Scientist: The target is a 4Fe-4S ferredoxin-type domain-containing protein from unclassified Spirochaetota, possibly just one domain of it.

Target sequence: MDKIIVVNTERCMSCHSCELACAVAHSESKDLVKAIKEKNKPFPNIILEKIEEMVLPIHCRHCEDAPCVAVCPSEAISRPAEDSPVILDSSKCIGCHACILVCPFGVIKRGPDGKSLIKCDLCFERLNEGGEPACVEACITGAIKFIGIEEFTARKREEYVKKYRVAIIKGEETGD

Starting minibinder: GYRLKRYSPEEEEIALEVLEFALEHIRSPDFRKTMLVIFRLDGNLVHIRKDEDGEISIYVLPQ

Predicted complex (target, then binder):
């Protein structure tokens, strides 16, 4: 994939829209009102954690050298194509939990049936239809974005230049 | 700023069901304090939050 999910924690308002939308997008009905009434209620794959005063949306990174792919004995976790996200196929999962042990982000968990495992699939069905990941679409403040790596790099460079400019201005105020 | 919209009994029921779902699945301890959830329903933004007095309030903001 040439696009990645990026998070600007300073913009996050802790509204949990992303978790709700993620759960709905992975429900059978994919409709909010119906999804919350489903017999097997959907689980969100994105998780908001609070670290002191900072809220951090935690999500699967679809790692290039994915430890979860390497360790999966039944190949339930794979990258089906070169530009594909890392996908967990629950029909192949034997429930060994090896992937949970090796994921550095703690984003693989037991699904609603208590037997198979689930993880973020980058909303690949929505992407194939020309859409966005549900968490990105739901984010009101733009804290969660789905952007190209080159675009992200350019934004980081711009931010660095802005900080450098502020340092010059601050130096002038203190020196002059 | 937000402009508030009067909501129907049906919207209230849906919002309370969404809050119940959120309480079941969102694990953040901070969520238990704020109960802040925002979602889209029929082109509106629905806000659920715990007010300063400890009561649950529902706000509907039209688009």
């Amino acid at each position: 994939m040439d696009k990645i999910i990026v998070v600007n924690t300073e913009r996050c308002m802790s509204c949990h829209s992303c978790e709700l939308a993620c759960a709905v997008a992975h429900s059978e009905s994919k409709d909010l009102v119906k999804a919350i009434k489903e017999k097997n209620k959907p689980f969100p794959n994105i998780i908001l954690e609070k670290i002191e005063e900072m809220v951090l949306p935690i999500h699967c990174r679809h790692c290039e050298d994915a430890p979860c792919v390497a360790v999966c004995p039944s190949e339930a976790i794979s990258r089906p194509a070169e530009d594909s996200p890392v996908i967990l196929d629950s029909s192949k999962c034997i429930g060994c939990h090896a992937c949970i042990l090796v994921c550095p982000f703690g984003v693989i968990k037991r699904g609603p049936d208590g037997k198979s495992l689930i993880k973020c699939d980058l909303c690949f069905e929505r992407l194939n239809e020309g859409g966005e990941p549900a968490c990105v679409e739901a984010c009101i403040t733009g804290a969660i974005k789905f952007i190209g790596i080159e675009e992200f790099t350019a934004r980081k460079r711009e931010e660095y230049v802005k900080k450098y400019r502020v340092a010059i201005i601050k130096g002038e105020e203190t020196g002059d | 700023g937000y402009r508030l919209k009067r909501y129907s009994p049906e919207e209230e029921e849906i919002a309370l069901e969404v809050l119940e779902f959120a309480l079941e699945h969102i694990r953040s301890p901070d969520f238990r304090k704020t109960m802040l959830v925002i979602f889209r329903l029929d082109g509106n933004l629905v806000h659920i939050r715990k007010d300063e007095d400890g009561e649950i309030s529902i706000y509907v903001l039209p688009q």

Where does the binder sit?

Colleague: Against the target's helical residues L20, L32 and I36, the loop from M13 to H16, and nearby residues including P44, K50 and I140. Every structure and binding effect here is a computed prediction, not a measurement.

Scientist: What does F39M do, in the binder's first strand?

Colleague: It is predicted to be severely damaging. Binder F39 rests against target L20 and L32, and with methionine no reliable binding arrangement emerges. A flexible chain may be a poor stand-in for a broad, rigid ring.

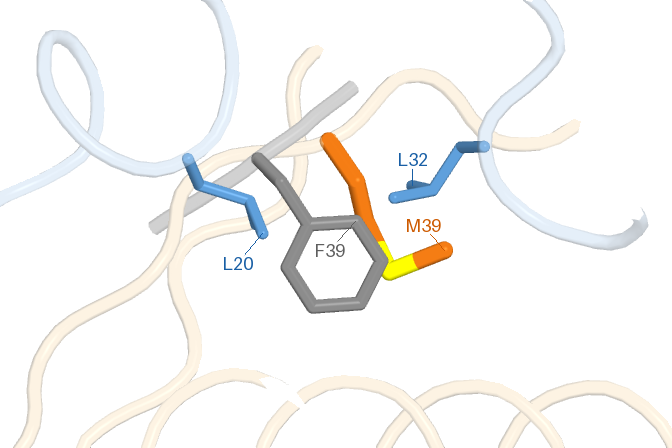
F39M near target L20 and L32, with the old side chain gray, the new one orange and target residues blue. The close-ups each come from a single predicted structure, whose polar contacts are dashed; only those that persist from model to model count as bonds in the text.

Scientist: And F39D?

Colleague: Predicted affinity falls sharply, and the binder's placement is uncertain. Aspartate would remove the ring and bring a charge toward the target's leucines, which cannot compensate it.

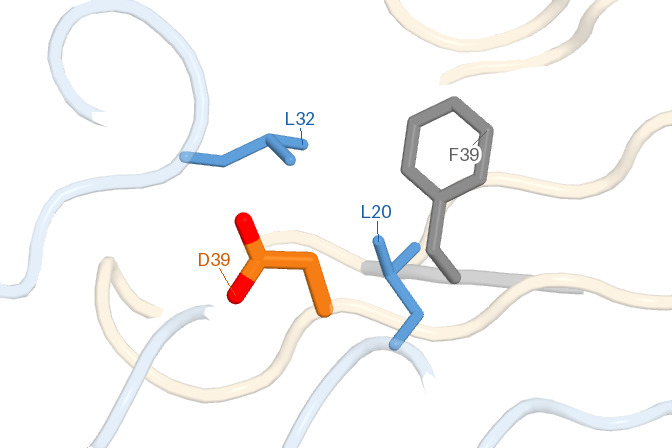
F39D with target L20 and L32.

Scientist: What about F39Y together with E17I, in the first helix?

Colleague: That variant is a poorer predicted binder. Tyrosine keeps the ring's contacts and adds target A21, while binder I17 trades a salt bridge with target K37 for contact with L32 and V33. Binder I14 and V18 lose their hydrophobic partners, suggesting a shifted helix. Neither substitution can be blamed alone.

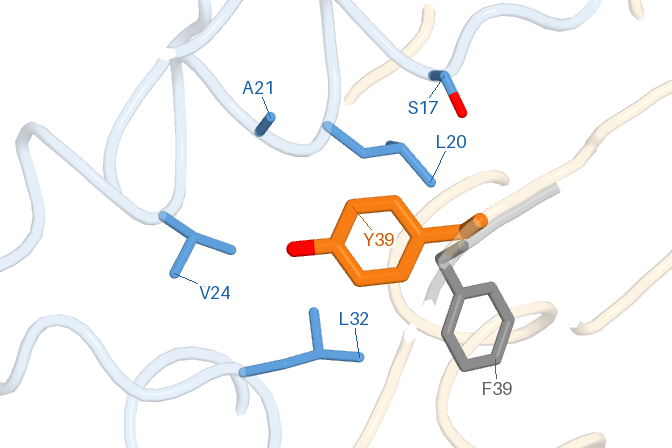
F39Y with target S17, L20, A21, V24 and L32.

Scientist: How does F21M fare, in that same helix?

Colleague: It is expected to reduce affinity greatly. Binder F21 nestles among target L20, A23, I36, K41 and P42. Methionine yields no trustworthy placement, perhaps because it cannot span that pocket.

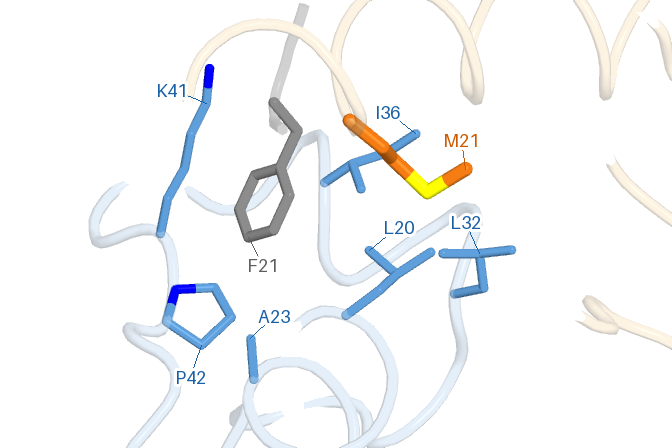
F21M laid onto the earlier design's pose, with target L20, A23, L32, I36, K41 and P42.

Scientist: And D30Q, in the binder's loop?

Colleague: That is predicted to be advantageous. The salt bridge to target K50 goes, but glutamine still touches K50 and hydrogen-bonds to target E49. Binder F31 also gains target L48, K50 and V55. Removing a negative charge near E49 may let the loop settle better. This becomes the working design.

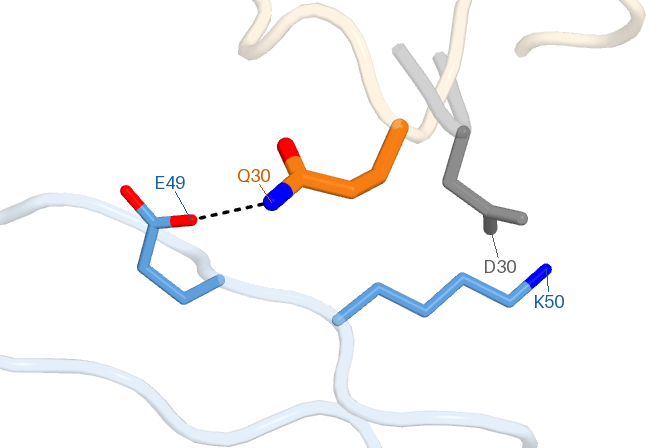
D30Q with target E49 and K50, the old binder laid onto the new pose.

Scientist: On that background, what does F21L do?

Colleague: Predicted affinity falls. Of the ring's partners, leucine keeps only target K41, and binder E17 loses its salt bridge. Being hydrophobic seems insufficient here without phenylalanine's size and shape.

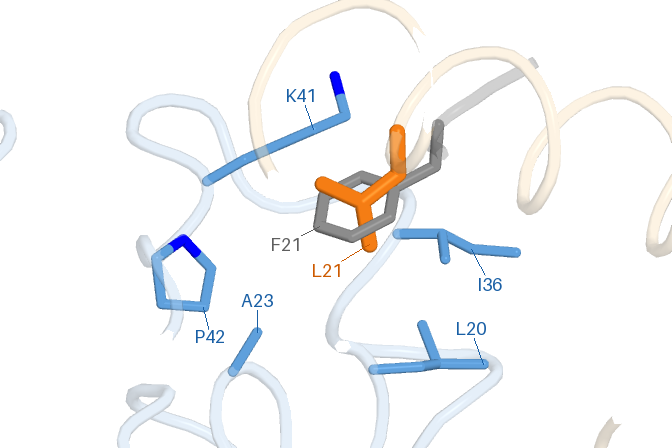
F21L with target L20, A23, I36, K41 and P42.

Scientist: What about F21D with I38Y, in the first strand?

Colleague: The pair is predicted to be very harmful, and no dependable complex results. Binder I38 normally touches target M13, C15 and I140, its backbone hydrogen-bonding to C15 and S17. Tyrosine might crowd that spot, but charge in the F21 pocket could explain the result by itself.

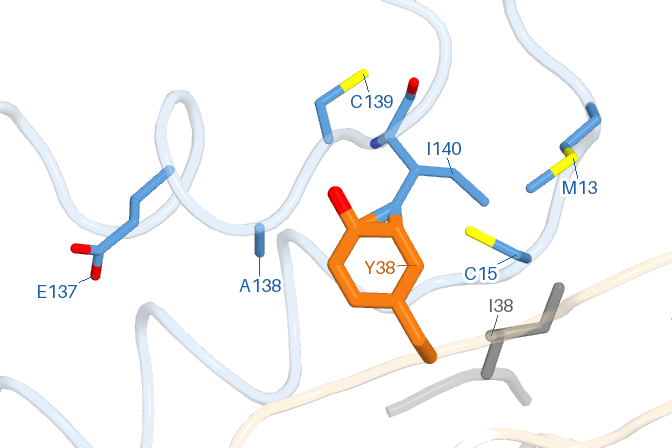
I38Y with target M13, C15, E137, A138, C139 and I140.

Scientist: And L45W, in the second strand?

Colleague: It is predicted to be tolerated, with essentially no change. Tryptophan touches target I140 just as leucine does, so the bulk finds no new partner. Binder R40 loses a hydrogen bond to the target's A138 backbone, apparently at little cost. The working design keeps leucine.

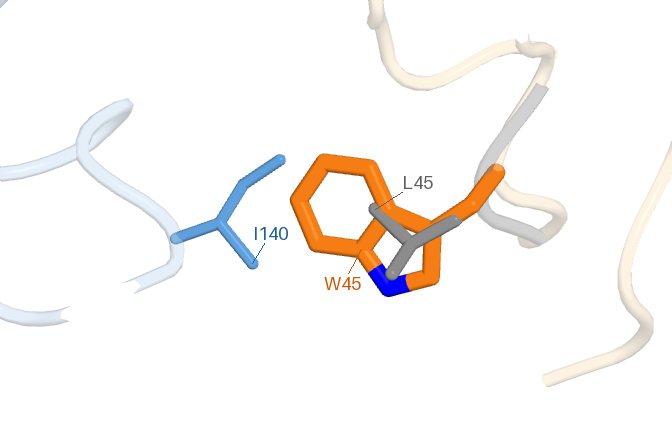
L45W with target I140.

Scientist: How about E17I with L36A, in the first strand?

Colleague: Together they are expected to reduce affinity. Binder I17 exchanges the K37 salt bridge for contact with target I36. Binder L36 leans on target C15, whereas alanine only grazes that loop. Lost packing is a plausible cause, but the substitutions' effects cannot be separated.

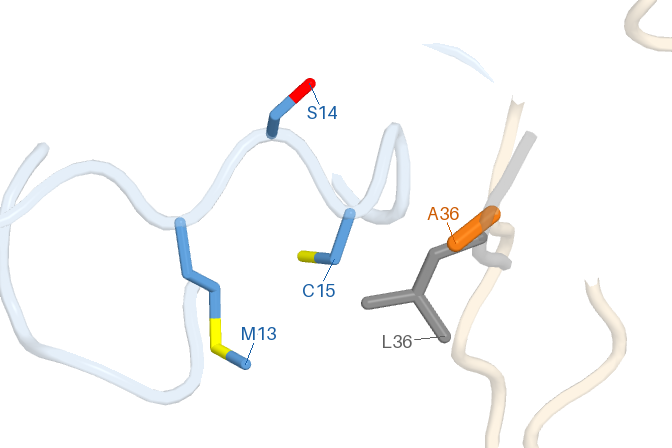
L36A with target M13, S14 and C15.

Scientist: What happens with F39R?

Colleague: It is a far poorer predicted binder, with no credible placement. Arginine's charged tip presumably suits target L20 and L32 badly. Like methionine and aspartate, it also lacks the aromatic ring.

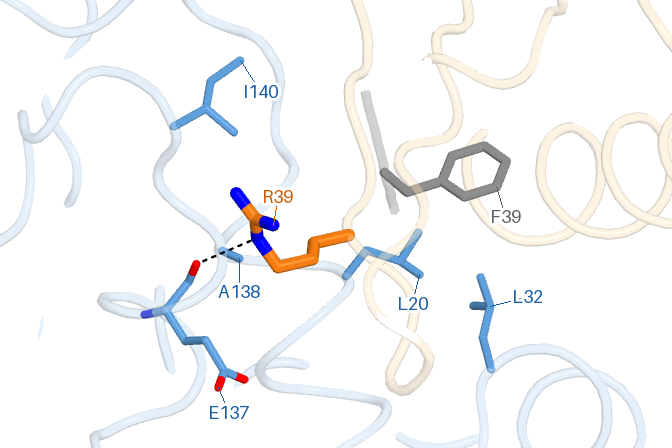
F39R with target L20, L32, E137, A138 and I140.

Scientist: And V18M, in the first helix?

Colleague: Predicted affinity falls steeply. Methionine retains valine's contacts with target L20 and L32 and adds I36, while binder E17 loses its salt bridge. The longer chain might strain the fit, but the contacts do not explain so large a loss.

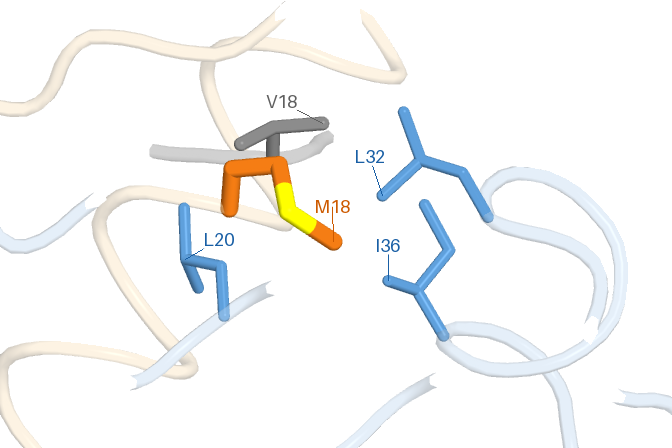
V18M with target L20, L32 and I36.

Scientist: What does E17Q do?

Colleague: It is predicted to be harmless, leaving affinity about level. Glutamine gives up the salt bridge and only brushes target I36 and K37. That bridge therefore looks dispensable, and an unlikely sole cause of the earlier losses. The working design retains glutamate.

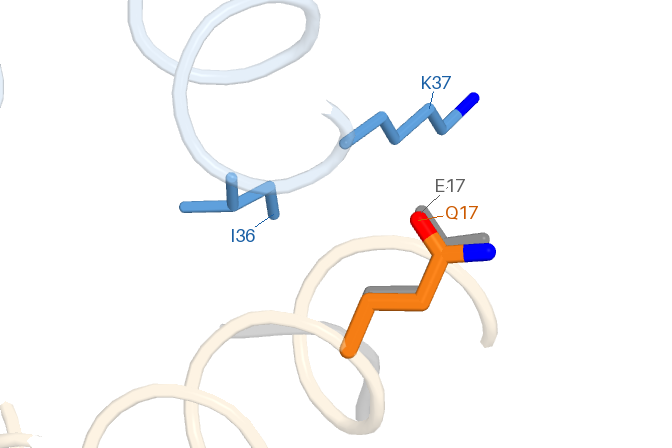
E17Q with target I36 and K37.

Scientist: What about F21M combined with I38M?

Colleague: That is predicted to be highly damaging. Binder M21 keeps only target I36 from the ring's pocket. Binder M38 preserves the backbone hydrogen bonds but loses target I140. Since F21M alone fares very badly in the starting design, I38M's share is unclear.

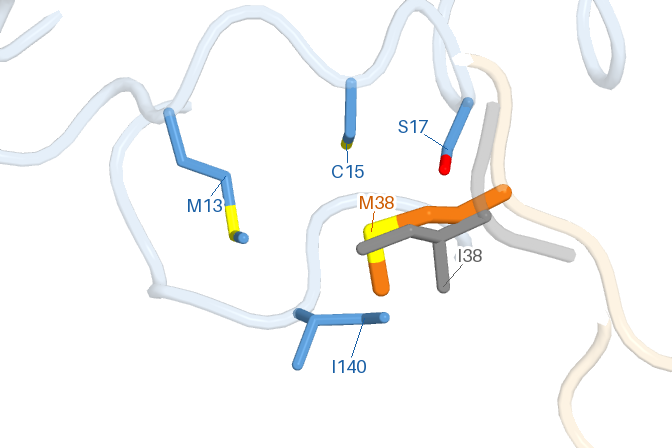
I38M with target M13, C15, S17 and I140.

Scientist: And F21I with L45K?

Colleague: These are expected to reduce affinity drastically, leaving the binder's position unresolved. Isoleucine probably underfills the F21 pocket, while lysine would bring charge near target I140. Either could contribute.

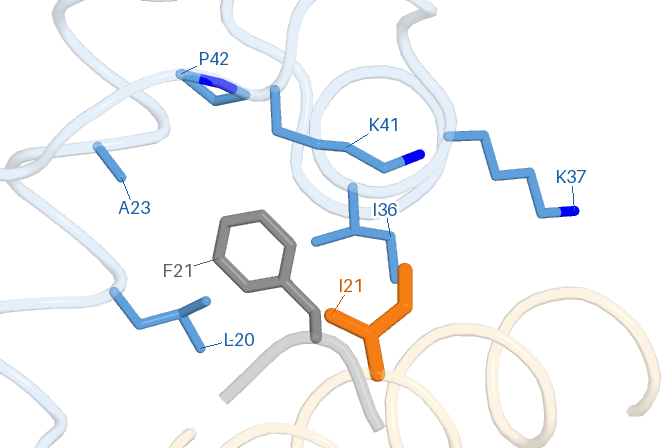
F21I laid onto the earlier design's pose, with target L20, A23, I36, K37, K41 and P42.

Scientist: How does I26F, in the loop, do with L36K?

Colleague: The combination is predicted to be helpful. Binder F26 keeps isoleucine's contacts with target E19, L20 and P44 and adds H16. Binder K36 still lies against target C15 and now hydrogen-bonds to the M13 backbone, while binder R27 gains target K109. The ring may fill its space better, and lysine offers both a hydrocarbon stem and a polar tip, though neither earns separate credit. Both enter the working design.

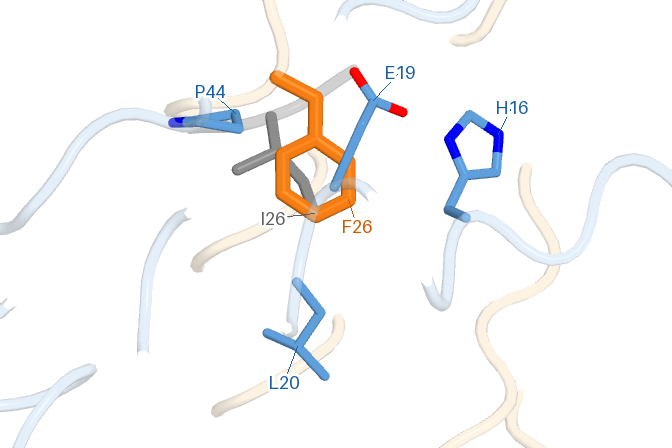
I26F with target H16, E19, L20 and P44.

Scientist: And F26Y from there?

Colleague: Predicted affinity falls substantially. Tyrosine still meets target H16, E19 and P44, but exchanges packing against L20 for a hydrogen bond to its backbone. Binder R27 also loses target K109. Accommodating the hydroxyl may displace the ring, so a new hydrogen bond need not be a gain.

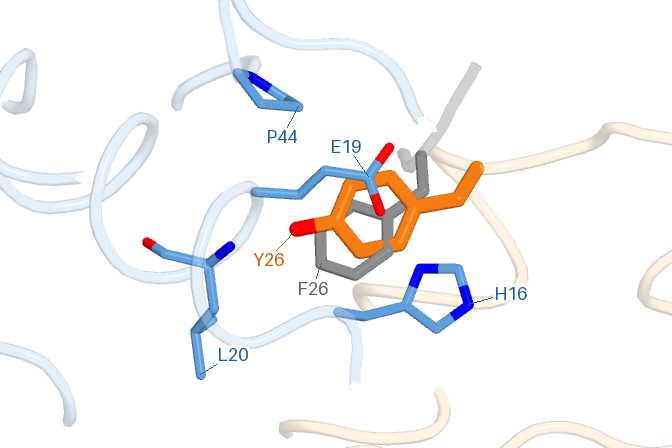
F26Y with target H16, E19, L20 and P44.

Scientist: Which design is best overall?

Colleague: The one carrying I26F, D30Q and L36K. It is a far better predicted binder than the start, with a confidently modelled interface.

Final sequence: GYRLKRYSPEEEEIALEVLEFALEHFRSPQFRKTMKVIFRLDGNLVHIRKDEDGEISIYVLPQ

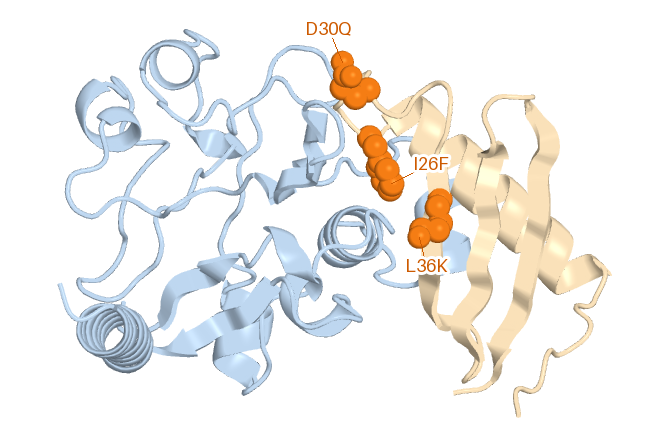
The final complex, with the target pale blue, the binder pale orange and side chains that differ from the start as orange spheres.

Scientist: So what does this target want from a binder?

Colleague: The predictions favor phenylalanines around target L20: binder F21 in the pocket with A23, I36 and P42, F39 toward L32, and F26 toward H16 and P44. They favor a compact valine at binder position 18, neutral glutamine at 30 near target E49 and K50, and, alongside F26, lysine at 36 reaching the target's M13 backbone. Binder I38 retains backbone bonds to target C15 and S17, though its side chain is never varied alone. Binder position 17 accepts glutamine and 45 accepts tryptophan, without predicted gain. They disfavor nonaromatic replacements at 21 or 39, methionine at 18 and a hydroxyl on the ring at 26.